# A minibinder against an Actinomycetes winged helix DNA-binding domain-containing protein

The binder covered a largely helical surface of this Actinomycetes protein, where nonpolar side chains lay between polar and charged ones. All structures and binding effects described here were computed, not measured.

Target sequence: MAPTDFDGVLLDPTRLSIVALLAGVEWAEFGWVRDEAGLSPSALSKQISTLEAKGYVEVEKGYVGKRPRTWVNLTADGRRALESHVAALNRIVEDSRRAGAAGGSSGTGGTGGTGGTGEG

Starting binder, 79 residues: SKEEAEFASKVISEAIRIARENGKEEALRYLKRERKRIRKQSGRPQYLAALFIAQFLINSEDYELLERFLEFVEKLINQ

Co-folded model of the target and the binder:
């Protein structure tokens, strides 16, 4: 289908930030992601759950000593979704520029736009 | 606010210049520092997302897309 469809999950800027952050690392601790993204633990947990359900991140839970630890990693699907999302942003900017230029210059080629004889 | 968007735009513009002149690793370090600064001042997720996108694009060395994205952010400031 259209490779430029926006992903509704990534339209949320917080989830986009998390995915982009994870794209630069492999297996990050939950606490690190929380601090880098500037989120409360509950807010990050909710966002990770949404991303996991979409298949964009994977979660490993375990322990370091007696402390529970959670690691998060961007999946291949998540990376592709990010790349598609960024490409779609470029196209939106390009389409906006073309529309603005075309709209702003629609009268520039007045001869062309009114080239029809006797508009009938 | 417009001030926050102007800061994000300025940071992205500077990161592009650093990547060209000093390499992408130096630009990535600059972006990380400025993300921390924005987070302390604003907390607004859309501006953090813009800087994370810039980081991703510099990592991918997609500077054409990054410059288009900067234009988008700048247009939003002037709206």
């Amino acid at each position: 289908m259209a490779p430029t469809d926006f992903d509704g999950v990534l339209l949320d800027p917080t989830r986009l930030s998390i995915v982009a952050l994870l794209a630069g690392v492999e297996w990050a601790e939950f606490g690190w992601v929380r601090d880098e993204a500037g989120l409360s633990p509950s807010a990050l947990s909710k966002q990770i759950s949404t991303l996991e359900a979409k298949g964009y991140v994977e979660v490993e839970k375990g322990y370091v000593g007696k402390r529970p630890r959670t690691w998060v990693n961007l999946t291949a699907d998540g990376r592709r979704a990010l790349e598609s999302h960024v490409a779609a942003l470029n196209r939106i900017v390009e389409d906006s520029r073309r529309a603005g230029a075309a709209g702003g210059s629609s009268g520039t080629g007045g001869t062309g736009g009114t080239g029809g004889t006797g508009e009938g | 606010s417009k001030e926050e968007a102007e800061f994000a735009s300025k940071v992205i513009s500077e990161a592009i210049r650093i990547a060209r002149e000093n390499g992408k690793e130096e630009a990535l370090r600059y972006l990380k520092r400025e993300r921390k600064r924005i987070r302390k001042q604003s907390g607004r997720p859309q501006y953090l997302a813009a800087l994370f996108i810039a980081q991703f694009l510099i990592n991918s060395e997609d500077y054409e897309l990054l410059e288009r994205f900067l234009e988008f952010v700048e247009k939003l400031i002037n709206q």

Initially, binder helix 2 reached target Glu36, helix 3 ran from target Pro13 to Val86, and helix 4 lay along target Val86 to Val93. Each candidate was compared with the parent sequence, the best design up to that point.

## L65E

Predicted binding was greatly improved, and the candidate became the parent sequence. In helix 4, Leu65 had rested against target Val86 and Asn90. Glu65 still touched Val86 and made a backbone-mediated hydrogen bond with Asn90, while binder Lys75 gained contact with target Val93. A carboxylate may have suited this partly polar spot better than leucine.

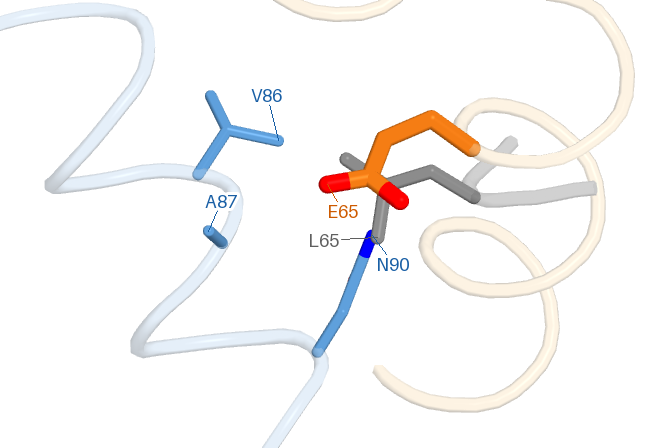
L65E beside target Val86, Ala87 and Asn90, with the old side chain gray, the new one orange and target residues blue. The close-ups each come from a single predicted structure, whose polar contacts are dashed; only those that persist from model to model count as bonds in the text.

## K32N/A49S

This pair was computed to be strongly unfavorable and was dropped. Asn32 lost the salt bridge from Lys32 to target Glu36. Ser49 stayed hydrogen-bonded to target Ser17 but gave up alanine's contacts with Pro13 and Leu16. Either the missing charge or a hydroxyl beside nonpolar residues could have been responsible.

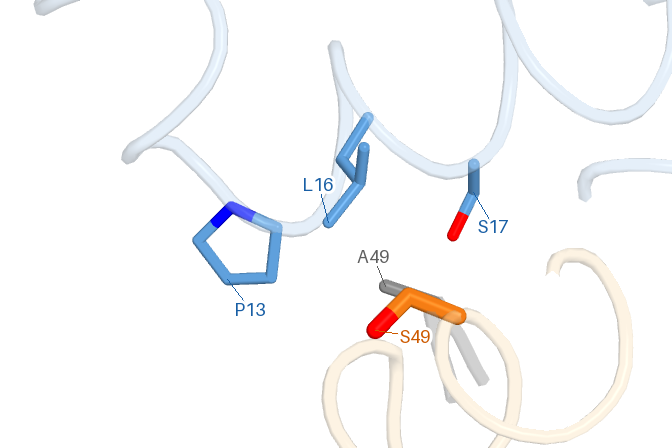
A49S with target Pro13, Leu16 and Ser17.

## F56L

Predicted binding fell sharply, so Phe56 stayed. Its ring had spanned target Ala23, Leu82 and Glu83, whereas leucine reached only Ala23. Binder contacts with target Gly38 and Pro13 also lapsed, though one with Ala20 appeared. Leucine was probably too small to bridge the two target helices.

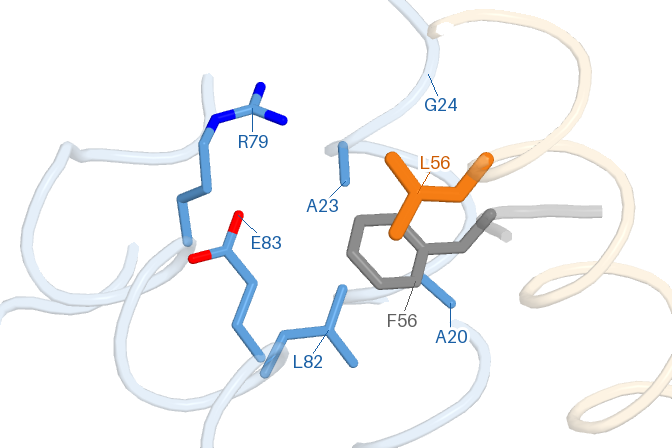
F56L amid target Ala20, Ala23, Gly24, Arg79, Leu82 and Glu83.

## F7L/K32R/R68E

Together these improved predicted binding, and all three were carried forward. Position 7 had no persistent contact either way, Arg32 preserved the salt bridge to target Glu36, and Glu68 touched target Asn90 as arginine had. The contacts did not explain the gain or single out a substitution.

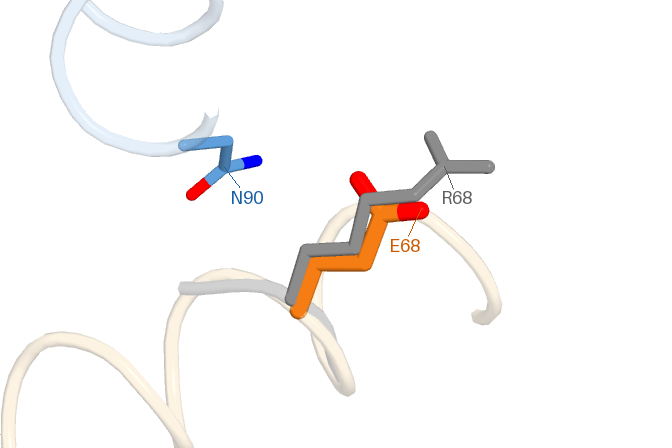
R68E next to target Asn90.

## Y47A/K75Y

The combination was computed to be favorable and entered the parent sequence. Lys75 had hydrogen-bonded to target Ser96, while Tyr75 lay across Ile92, Val93 and Ser96. Position 47 remained off the interface, and binder Gln46 gained contact with target Pro13. Covering nonpolar surface with a ring plausibly helped, although Y47A may have contributed.

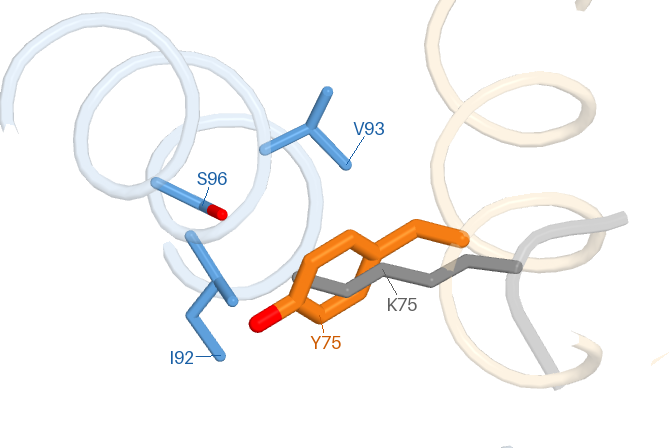
K75Y against target Ile92, Val93 and Ser96.

## F52Y/F56W

Predicted binding was essentially unchanged, and neither was kept. Tyr52 retained target Ser17 and Leu21 and added a hydrogen bond to the Glu36 backbone. Trp56 extended coverage from target Ala23 and Leu82 to Glu83 and Val86, but binder Glu65 lost its bond with Asn90. Larger aromatics apparently fitted without net benefit.

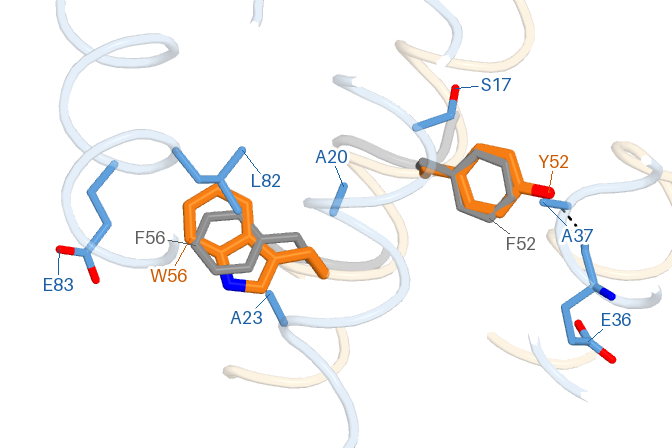
F56W and F52Y with target Ser17, Ala20, Ala23, Glu36, Ala37, Leu82 and Glu83.

## Q46N

This substitution was computed to be neutral, leaving Gln46 in place. The shorter amide touched target Pro13 just as glutamine had, suggesting that length mattered little here.

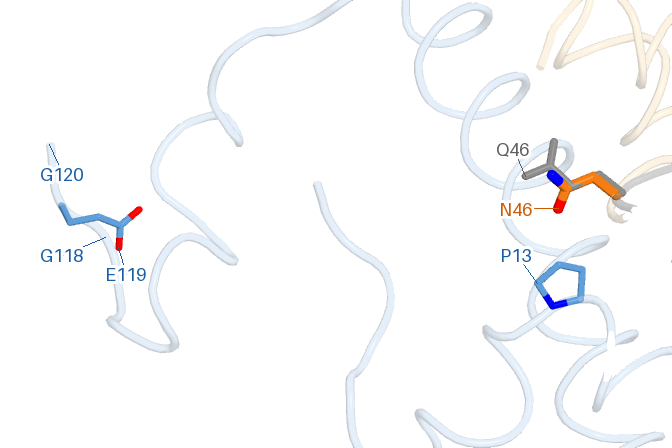
Q46N near target Pro13, Gly118, Glu119 and Gly120.

## E4L/Q46E

Predicted binding stayed about level, and the parent sequence stood. Neither residue at position 4 engaged the target steadily. Glu46 only grazed target Pro13, so glutamine's contact there seemed dispensable.

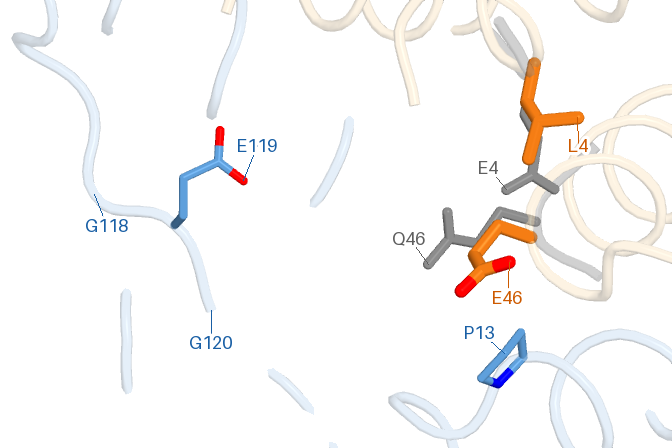
Q46E and E4L, shown with target Pro13, Gly118, Glu119 and Gly120.

## Q46Y/F52A/Y75F

The three were computed to make little difference and were not adopted. Tyr46 reached beyond target Pro13 to Gly118 and Glu119 in the presumably flexible tail. Ala52 still touched target Ser17 and Leu21 without a ring, and Phe75 kept Val93 and Ser96 but lost Ile92. New backbone hydrogen bonds from binder Arg35 and Arg39 to target Glu36 and Asp35, respectively, may have offset losses.

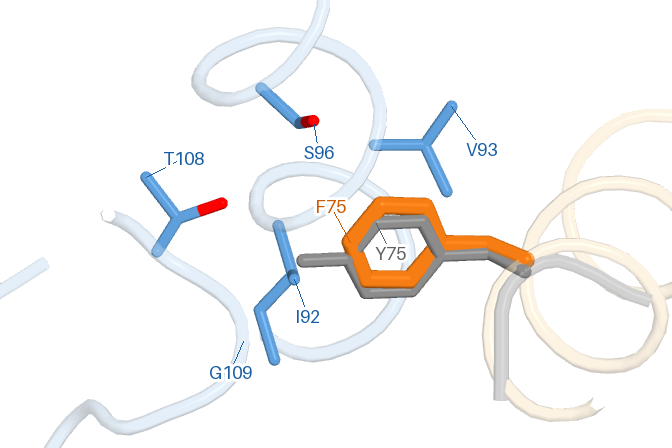
Y75F with target Ile92, Val93, Ser96, Thr108 and Gly109.

## A49R/F69L/E71R

Predicted binding was severely reduced, and the candidate was discarded. No reliable binding arrangement emerged, so the new contacts were unknown. Previously, Ala49 had sat against target Pro13 and Ser17, Phe69 had made a backbone-mediated bond with Asn90, and Glu71 had paired with Arg97. Arginine might have crowded position 49 or repelled Arg97 from position 71, and losing the ring at 69 could also have mattered.

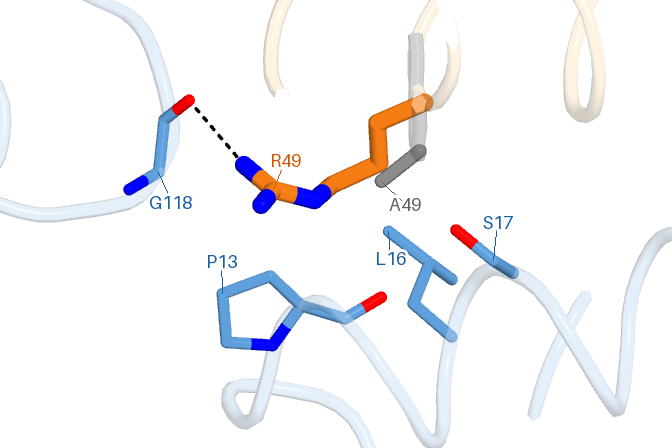
A49R with target Pro13, Leu16, Ser17 and Gly118.

## P45V/F56G

These were computed to be highly unfavorable and were rejected. Pro45 had touched target Pro13, and Phe56 had covered Ala23 and Leu82, but the candidate could not be placed on the target with confidence. Glycine removed the ring and tends to destabilize helices. Given F56L, it was the likelier cause, though P45V was not tested alone.

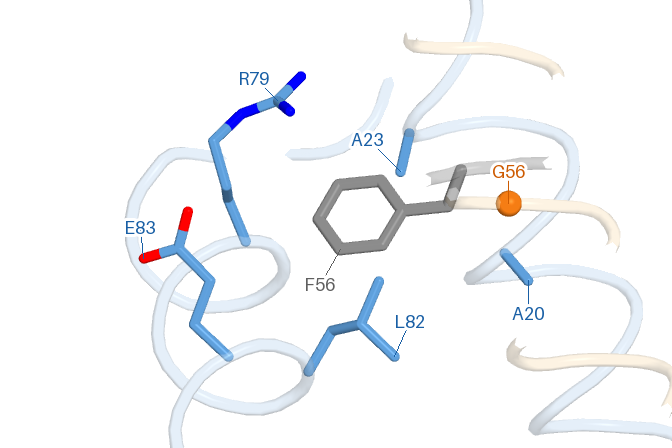
F56G among target Ala20, Ala23, Arg79, Leu82 and Glu83.

## A47M/F72L

Predicted binding hardly moved, so the parent sequence remained. Met47, like alanine, made no lasting contact. Leu72 covered target Leu89 and Val93 as phenylalanine had, although binder Tyr75 lost target Ile92. An aliphatic side chain appeared sufficient at 72.

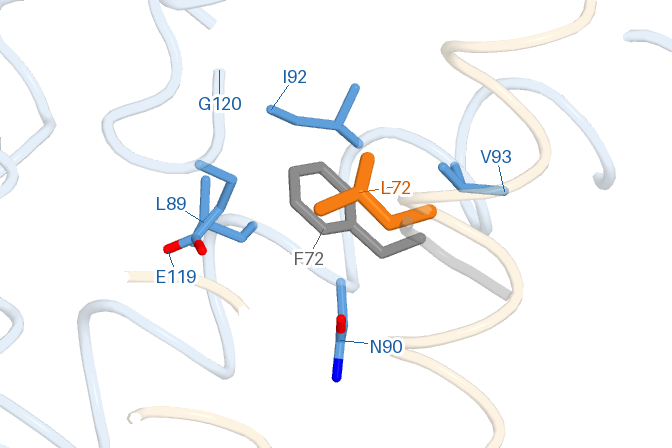
F72L with target Leu89, Asn90, Ile92, Val93, Glu119 and Gly120.

## F72K/Y75T

A large reduction in predicted binding ruled this pair out. Lys72 left target Leu89, touching Val93 and Glu94 and hydrogen-bonding to the Asn90 backbone. Thr75 kept only Val93 of tyrosine's three partners. Binder Leu76 gained contacts with target Leu89 and Val93, but these apparently could not replace two large, mostly nonpolar side chains.

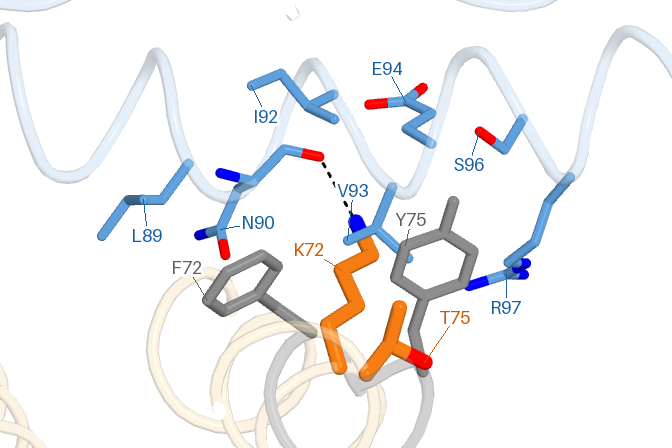
F72K and Y75T along target Leu89, Asn90, Ile92, Val93, Glu94, Ser96 and Arg97.

## E65Y/N78L

The candidate was computed to be very unfavorable and was set aside. Tyr65 kept the backbone-mediated bond with target Asn90, and position 78 had no steady contact before or after, so the contacts left the loss unexplained. A preference for glutamate at 65 would fit L65E too, but N78L could have contributed.

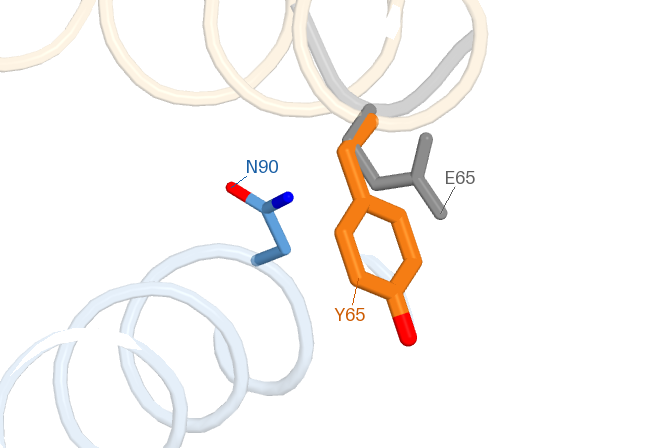
E65Y beside target Asn90.

## R39S/Q46E/I53V

Predicted binding was much as before, and none was retained. Ser39 lost arginine's contact with target Gly38 and its hydrogen bond to the Glu36 backbone, but binder Arg35 gained such a bond, perhaps compensating. Glu46 still touched target Pro13, and the smaller Val53 preserved isoleucine's packing against Leu16 and Val86.

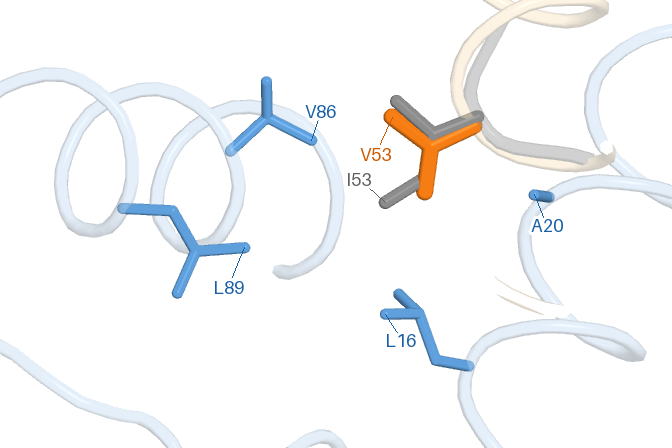
I53V with target Leu16, Ala20, Val86 and Leu89.

## P45S/Q46Y

This pair was computed to be about neutral and was not taken up. Both positions touched target Pro13 before and after, suggesting that this end of helix 3 accepted varied chemistry.

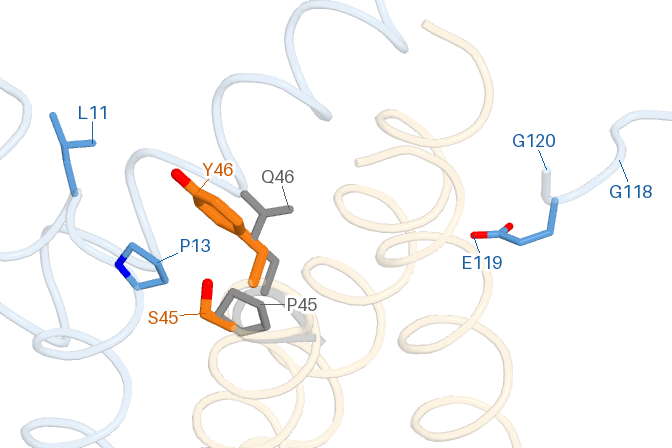
Q46Y and P45S near target Leu11, Pro13, Gly118, Glu119 and Gly120.

## E68K/F72L

Predicted binding was about unchanged, and the parent sequence was kept. Lys68 touched target Asn90 despite the charge reversal, arguing against a strict need for an acid there. Leu72 held target Leu89 and Val93 and added Ile92.

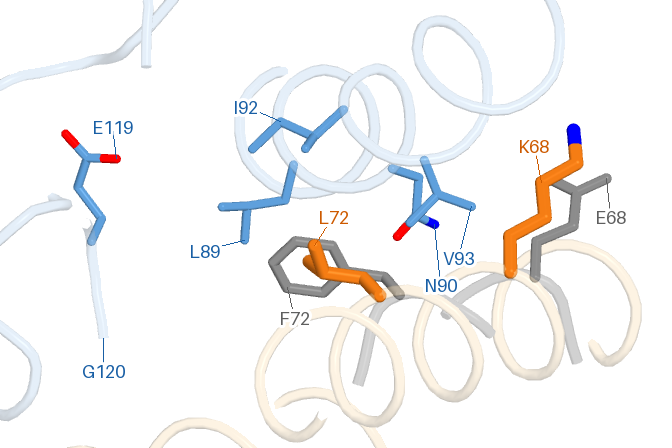
F72L and E68K with target Leu89, Asn90, Ile92, Val93, Glu119 and Gly120.

## The resulting design

The best design carried F7L/K32R/Y47A/L65E/R68E/K75Y. Its predicted binding was greatly improved over the start, and its interface was modelled with confidence.

Final sequence: SKEEAELASKVISEAIRIARENGKEEALRYLRRERKRIRKQSGRPQALAALFIAQFLINSEDYEELEEFLEFVEYLINQ

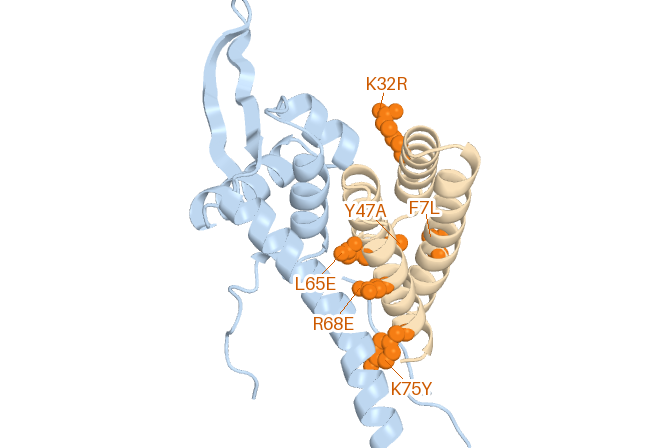
The final complex, with the target pale blue, the binder pale orange and side chains differing from the start as orange spheres.

## What this target wants

The predictions favored a nonpolar core on binder helices 3 and 4. This meant a large aromatic at 56 over target Ala23 and Leu82, isoleucine or valine at 53 against Leu16 and Val86, phenylalanine or leucine at 72 on Leu89 and Val93, and an aromatic at 75 by Val93 and Ser96.

Around that core, the clearest predicted gain came from binder Glu65 beside target Asn90. Evidence from combined substitutions also favored keeping a small alanine at 49, a basic residue at 32 for target Glu36, and glutamate at 71 for target Arg97. Binder positions 39, 46, 47, 52 and 68 appeared tolerant.

The predictions argued most directly against shrinking Phe56. Less certainly, they disfavored serine or arginine at 49, tyrosine at 65, and polar replacements at both 72 and 75.